# Editing a minibinder against the Vps17 PX domain

The starting design is a 91-residue minibinder that lays two helices and a loop against its target, the PX domain of vacuolar protein sorting-associated protein 17 from Schizosaccharomyces pombe.

Target sequence: GPFLRIRIVDIEAENSKDPVIKMNVQTTLPAYRSKLYKNVRRTHAEFKKFAKYLISTHPECLIPAVPEAKTSVSSGIKEDLIYLKSGLQSWLNYVSTNPNLLYDPELQLFVESDYGYS

Starting design: LMFLLLNILSKALKYLTPEQKLKFNEEVNKKLKGKLPEYSPDDPGFEEQKKDFIKIAKDLQKFLKKITKKSKHKKEIMKIAEEVIEEIKKA

The predicted pose of the binder on its target:
């Protein structure tokens, strides 16, 4: 059936309170411009903004909070980076597999936007 | 386990007023804070995570009961709350 798969491949946190999440995306959804997107870059703040949109727009869904990016992530504490990556991956999996959210054009924009998400 | 909990509990939202939905969503996020990442069933931490999520589900059941005590949909809401507990136990 139709799907959208988003996999985090890296988090760039060394110089920022606002980590950059790199994602690869695979989809069969016909509205998308491509079936494959490599190295899509979104900041943690962009995830939080997108989550606020979902909460306000989808009262039929429980939307989990985006995991916080602690300052210890930028200082190289691997356990905190692993938690952030795994938490964001779980968040993305929930959103992308939820039939009430899958076809939201804002999710498409979050994936496809060339100049970041805002 | 988080997905299972969220997917089942979302069924209750259609029985809640907008004010109740906001309160419930806030409580769910409060209980799930710091519970990421999820373990797979094969990981040694899965059984401890399962125990944590059973407790969270029971706490959320109590919260739902409190905020919906005057609801005419109380039976449906409590059935969903019990379903989440049972499905986590089976995981």
């Amino acid at each position: 059936g139709p799907f959208l798969r988003i996999r985090i491949v890296d988090i760039e946190a060394e110089n920022s309170k606002d980590p950059v999440i790199k994602m690869n995306v695979q989809t069969t959804l016909p509205a998308y411009r491509s079936k494959l997107y490599k190295n899509v870059r979104r900041t943690h703040a962009e995830f939080k903004k997108f989550a606020k949109y979902l909460i306000s727009t989808h009262p039929e869904c429980l939307i989990p909070a985006v995991p916080e990016a602690k300052t210890s992530v930028s200082s190289g504490i691997k356990e905190d980076l692993i938690y952030l990556k795994s938490g964001l991956q779980s968040w993305l999996n929930y959103v992308s597999t939820n039939p009430n959210l899958l076809y939201d054009p804002e999710l498409q924009l979050f994936v496809e936007s060339d100049y970041g998400y805002s | 386990l988080m997905f299972l909990l969220l997917n089942i509990l979302s069924k209750a939202l259609k029985y809640l007023t907008p004010e109740q939905k906001l309160k419930f969503n806030e409580e769910v996020n409060k209980k799930l804070k710091g519970k990421l990442p999820e373990y797979s069933p094969d990981d040694p931490g899965f059984e401890e995570q399962k125990k944590d999520f059973i407790k969270i589900a029971k706490d959320l059941q109590k919260f739902l009961k409190k905020i919906t005590k005057k609801s005419k949909h109380k039976k449906e809401i409590m059935k969903i709350a019990e379903e989440v507990i049972e499905e986590i136990k089976k995981a």

All structures and binding changes described here are computed predictions, unconfirmed by measurement.

Binder helix 1 sets M2 and F3 against a target helix around S90 and Y94, while L6, S10 and L13 meet a target loop around L62. Binder helix 2 reaches the same loop through F24, N25 and N29. In the binder's own loop, L36 rests on target P67 and G87, and P37 on target Y83 and S86.

Each trial edits the parent sequence, meaning the best binder so far, and is compared with it.

## Trial 1: F3K

Lysine replaces F3 in helix 1, whose ring lies against target S90, N93 and Y94. The edit is favored by the calculation and enters the parent sequence. K3 still touches Y94 and forms a hydrogen bond to target T97. A slender, flexible chain may suit this partly polar surface better than a rigid ring, whether or not the new bond matters.

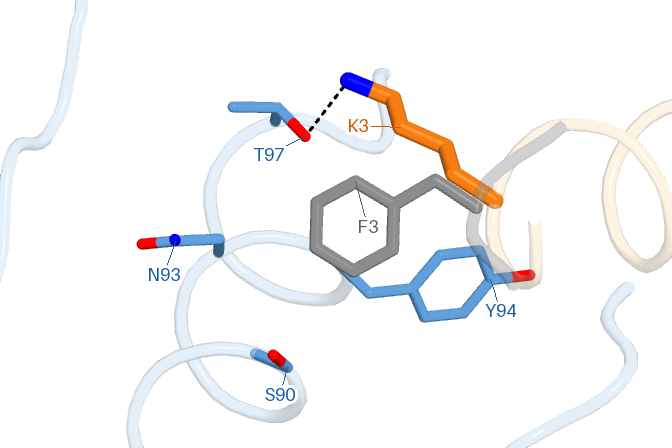
F3K, with the old side chain in gray, the new one in orange, and target S90, N93, Y94 and T97 in blue. The close-ups each come from a single predicted structure, whose polar contacts are dashed; some don't hold up in repeat predictions, and the text doesn't count them.

## Trial 2: M2E, K3H and L36F

In the parent sequence, M2 touches target S90, K3 meets target Y94 and T97, and L36 rests on target P67 and G87. The calculation disfavors the combination, and it is dropped. H3 hydrogen-bonds to S90, but E2 only grazes the target and F36 makes no lasting contact. Lost nonpolar packing may outweigh what histidine adds, though the edits cannot be judged separately.

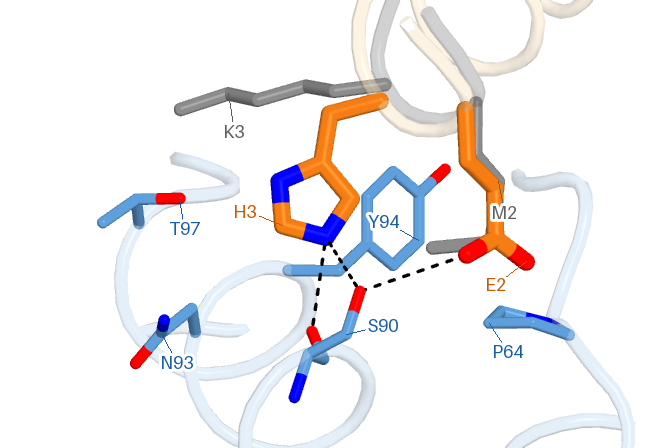
K3H and M2E beside target P64, S90, N93, Y94 and T97.

## Trial 3: N25Q

N25 in helix 2 lies against target L62, and glutamine lengthens it by one carbon. This edit is strongly favored and is carried forward. Q25 keeps L62, touches target I63 and hydrogen-bonds to its backbone. Elsewhere, binder M2, V28 and L36 gain contact with target P64, L62 and W91, respectively. The extra reach probably lets the amide find the backbone while neighboring residues settle closer.

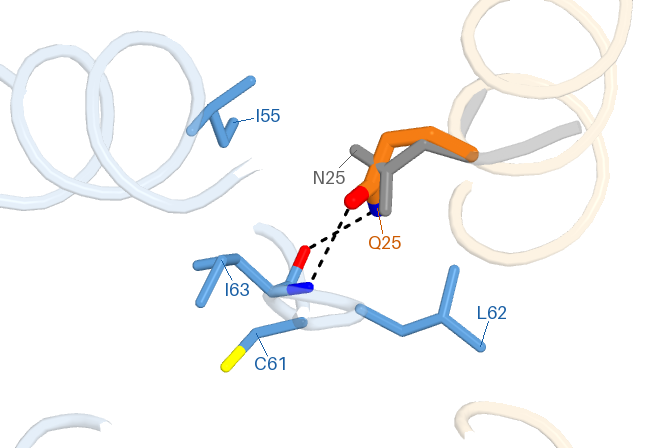
N25Q with target I55, C61, L62 and I63.

## Trial 4: M2H

Histidine replaces M2, which now spans target P64 and S90 from the start of helix 1. The calculation strongly disfavors it, so methionine stays. H2 retains only P64, while binder L36 loses target W91 and binder P37 loses target G87. The stiffer, more polar ring may fit poorly enough to shift the binder's loop.

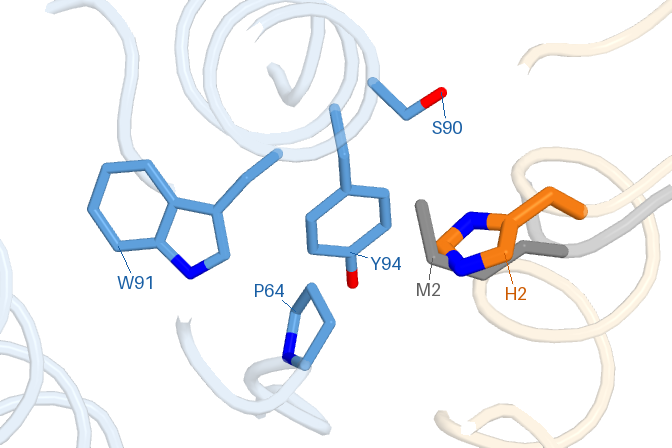
M2H near target P64, S90, W91 and Y94.

## Trial 5: L6Y

L6 in helix 1, nestled among target L62, P64 and Y94, becomes tyrosine. The edit is strongly disfavored and is discarded. Y6 touches the same residues, but binder M2 loses P64, binder V28 loses L62, and the backbone of binder L36 loses its hydrogen bond to target S90. The larger ring probably props the surfaces apart: a residue can keep its own partners while costing others theirs.

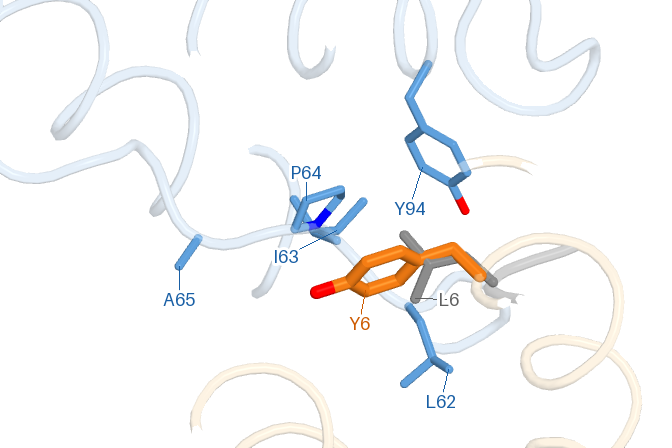
L6Y among target L62, I63, P64, A65 and Y94.

## Trial 6: N29D

Aspartate replaces N29 in helix 2, which touches target P64 and A65 and hydrogen-bonds to the target backbone at I63 and A65. Strongly disfavored by the calculation, the edit is left behind. D29 keeps A65 but loses P64 and the I63 bond, and binder contacts with target L62 and W91 thin out. Aspartate lacks the amide's hydrogen-bond donor, and its negative charge is probably unwelcome near backbone carbonyls.

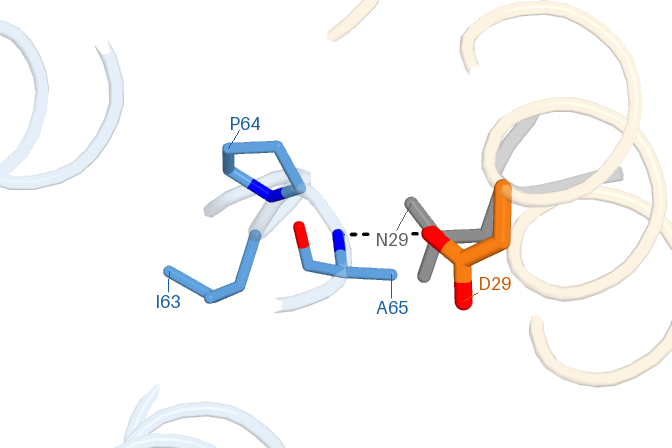
N29D against target I63, P64 and A65.

## Trial 7: S10T, N29Q and P37V

S10 in helix 1 brushes target E60, C61, L62 and Y94. N29 bonds to the target loop's backbone, and P37 rests on target Y83, S86 and G87. The calculation favors the set, and all three edits join the parent sequence.

T10 remains marginal, Q29 keeps the bond to target I63 but not the one to A65, and V37 retains Y83 and S86. These contacts do not explain the gain, and no single edit can be credited.

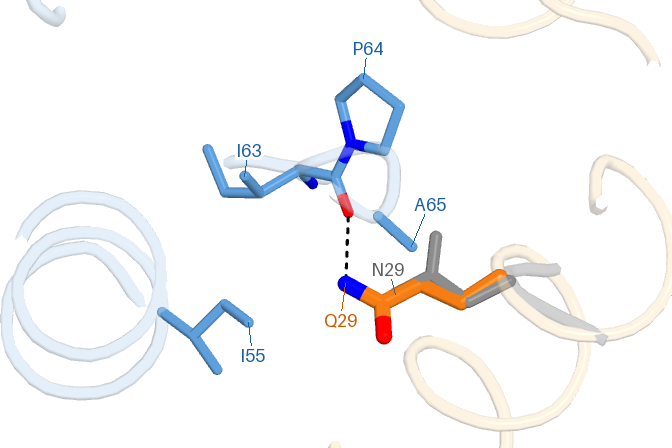
N29Q with target I55, I63, P64 and A65.

## Trial 8: F24L

Leucine replaces F24 in helix 2, which leans on target L62. The calculation is essentially indifferent, and the parent sequence keeps phenylalanine. L24 still meets L62, and binder L9 now touches it too. Nonpolar contact seems sufficient here, with or without a ring.

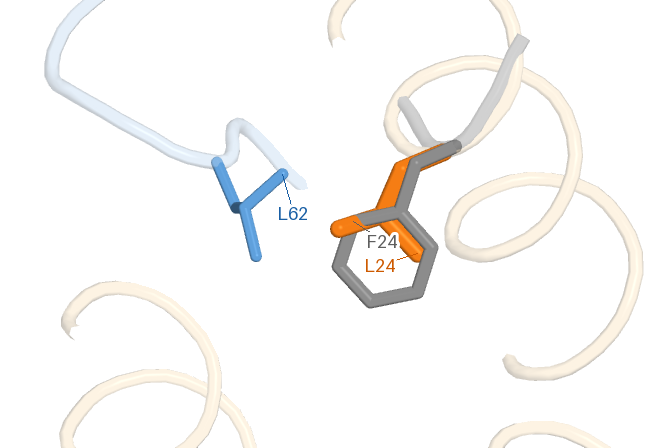
F24L beside target L62.

## Trial 9: L6H, V37A and E38R

L6 sits among target L62, P64 and Y94. In the binder's loop, V37 covers target Y83 and S86, and E38 skims target S90. The combination is strongly disfavored and is not kept. The variant cannot be placed reliably on the target, so its contacts are unknown. A polar ring in the nonpolar site at position 6 is one plausible cause, but either loop edit could contribute.

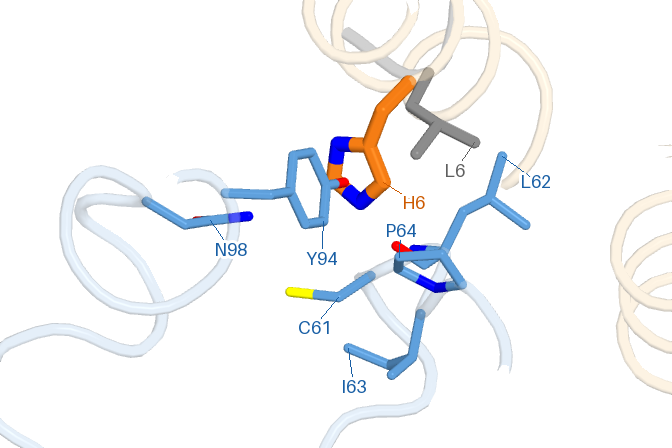
L6H, with the variant overlaid on the earlier design's pose, near target C61, L62, I63, P64, Y94 and N98.

## Trial 10: K21Y

K21 in helix 2, which only just reaches target P59, becomes tyrosine. The calculation strongly disfavors this, and lysine remains. Y21 rests on P59 and hydrogen-bonds to the target backbone at I55, H58 and C61, yet binder M2 loses target S90 and binder L36 loses target W91. Accommodating the ring may pull the binder off the target helix, at a cost the new bonds cannot repay.

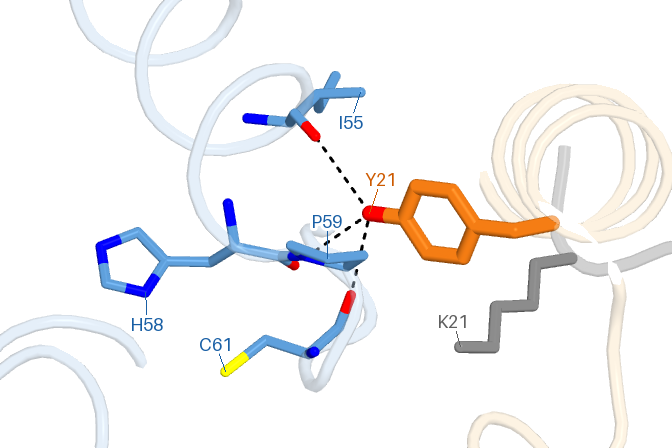
K21Y with target I55, H58, P59 and C61.

## Trial 11: E38R

This edit, now alone, reverses the charge of a loop residue in glancing contact with target S90. It is strongly disfavored, leaving the parent sequence unchanged. R38 merely brushes target S86 and S90, so contacts do not account for the result, although longer-range electrostatics might. The edit could therefore explain some of the loss in trial 9.

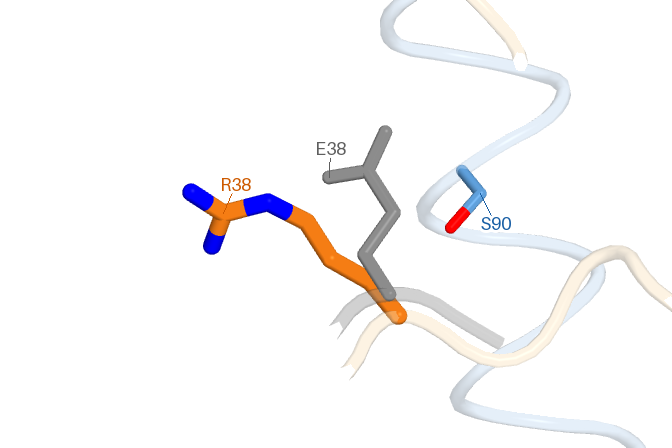
E38R near target S90.

## Trial 12: S40K

Lysine replaces S40, a loop residue with no persistent target contact. The calculation shows no real preference, and serine stays. K40 does not engage the target either, which probably explains why the added length and charge are tolerated.

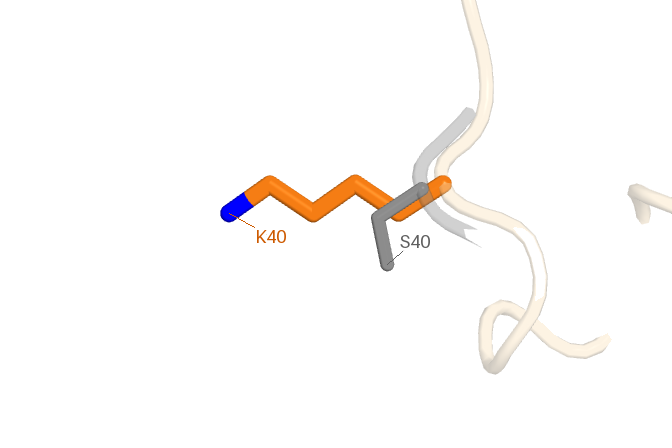
S40K, with no target residue close enough to draw.

## Trial 13: L6I, Q29E and L36V

L6 meets target L62, P64 and Y94, and Q29 bonds to the backbone of target I63. L36 touches target P67 and W91 while its backbone bonds to target S90. Together the edits are strongly disfavored, and none is retained. No dependable binding arrangement emerges. Isoleucine and valine branch nearer the backbone than leucine and may fit poorly, while glutamate removes a donor, as aspartate did. Their separate effects are unresolved.

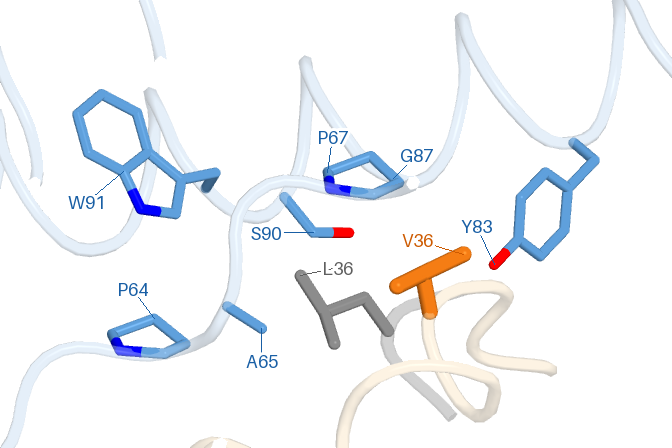
L36V amid target P64, A65, P67, Y83, G87, S90 and W91.

## Trial 14: L6N, V28S and E38Q

L6 and V28 contact target L62 from helices 1 and 2, while E38 lightly touches target S90. The calculation strongly disfavors the trio, which is set aside. How this variant would sit is uncertain. Polar replacements around L62 plausibly remove hydrophobic packing, and losing the charge at binder position 38 may also matter.

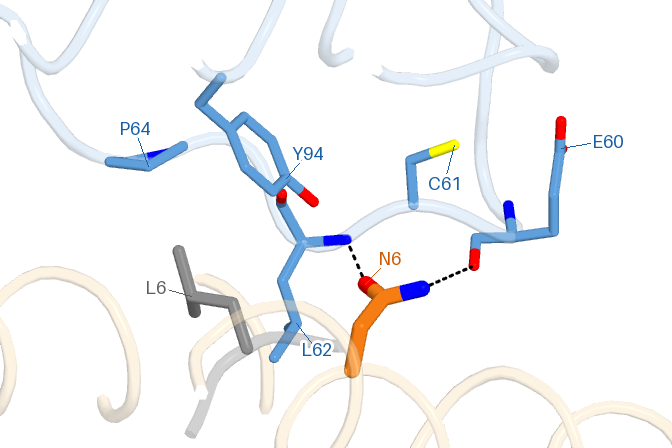
L6N with target E60, C61, L62, P64 and Y94.

## Trial 15: K3H, T10W and G34W

K3 hydrogen-bonds to target T97, T10 grazes target E60, L62 and Y94, and the backbone of loop residue G34 bonds to target Y83. This set is strongly disfavored, so the parent sequence stands. The predicted placement is too uncertain to assign contacts. The tryptophans may crowd the interface, and replacing glycine may restrict the loop, but no edit is isolated.

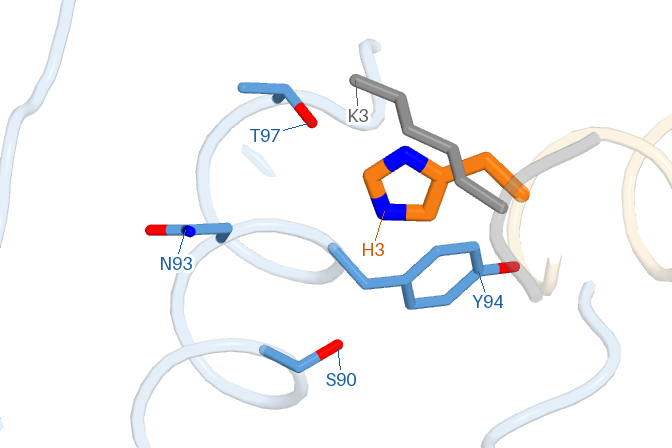
K3H beside target S90, N93, Y94 and T97.

## Trial 16: K3M

Methionine replaces K3, the helix 1 residue bonded to target T97. The edit is neither clearly favored nor disfavored, and lysine is kept. M3 gives up the bond and lies against target Y94. This suggests that the flexible, unbranched shape the two residues share matters more than charge.

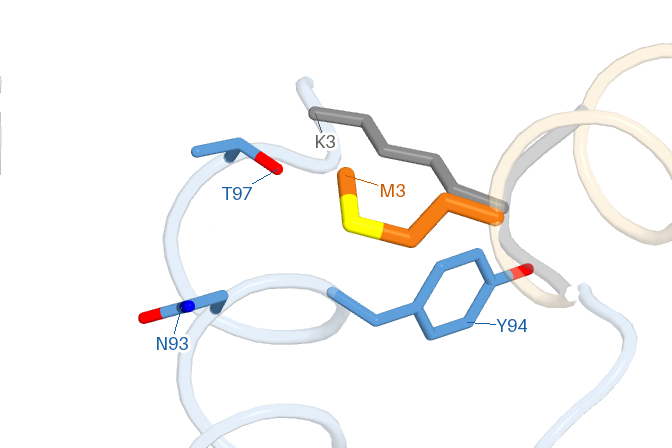
K3M near target N93, Y94 and T97.

## The final design

The best design comes from trial 7 and carries F3K, S10T, N25Q, N29Q and P37V. The calculation strongly favors it over the start and predicts its interface with confidence.

Final sequence: LMKLLLNILTKALKYLTPEQKLKFQEEVQKKLKGKLVEYSPDDPGFEEQKKDFIKIAKDLQKFLKKITKKSKHKKEIMKIAEEVIEEIKKA

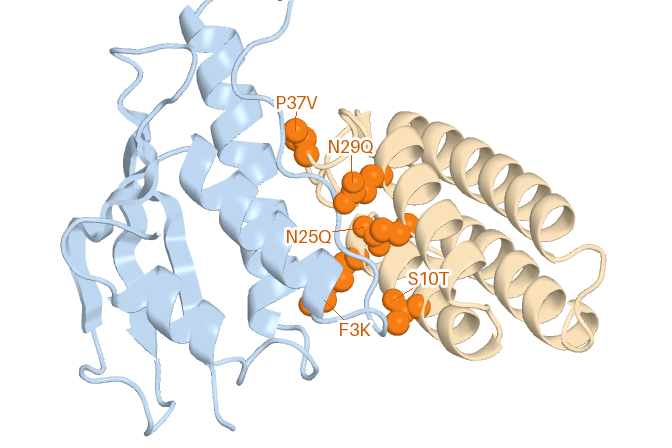
The final complex, with the target in pale blue, the binder in pale orange, and side chains that differ from the start as orange spheres.

## What this target wants from a binder

The predictions favor nonpolar cover for target L62 and P64, supplied by binder M2, L6, L13, F24 and V28. Leucine is preferred to tyrosine at position 6, whereas position 24 accepts leucine or phenylalanine. They also favor neutral amides at binder positions 25 and 29 that reach the backbone of target I63, with the clearest evidence for Q25.

Along the target helix, the predictions favor a flexible lysine or methionine at binder position 3. In the binder's loop, G34 and L36 offer backbone bonds to target Y83 and S90, while L36 and V37 add nonpolar packing.

The single edits predicted to weaken binding are rings at binder positions 2, 6 and 21, aspartate at 29 and arginine at 38. Above all, the predictions argue against buying a local contact at the expense of packing elsewhere.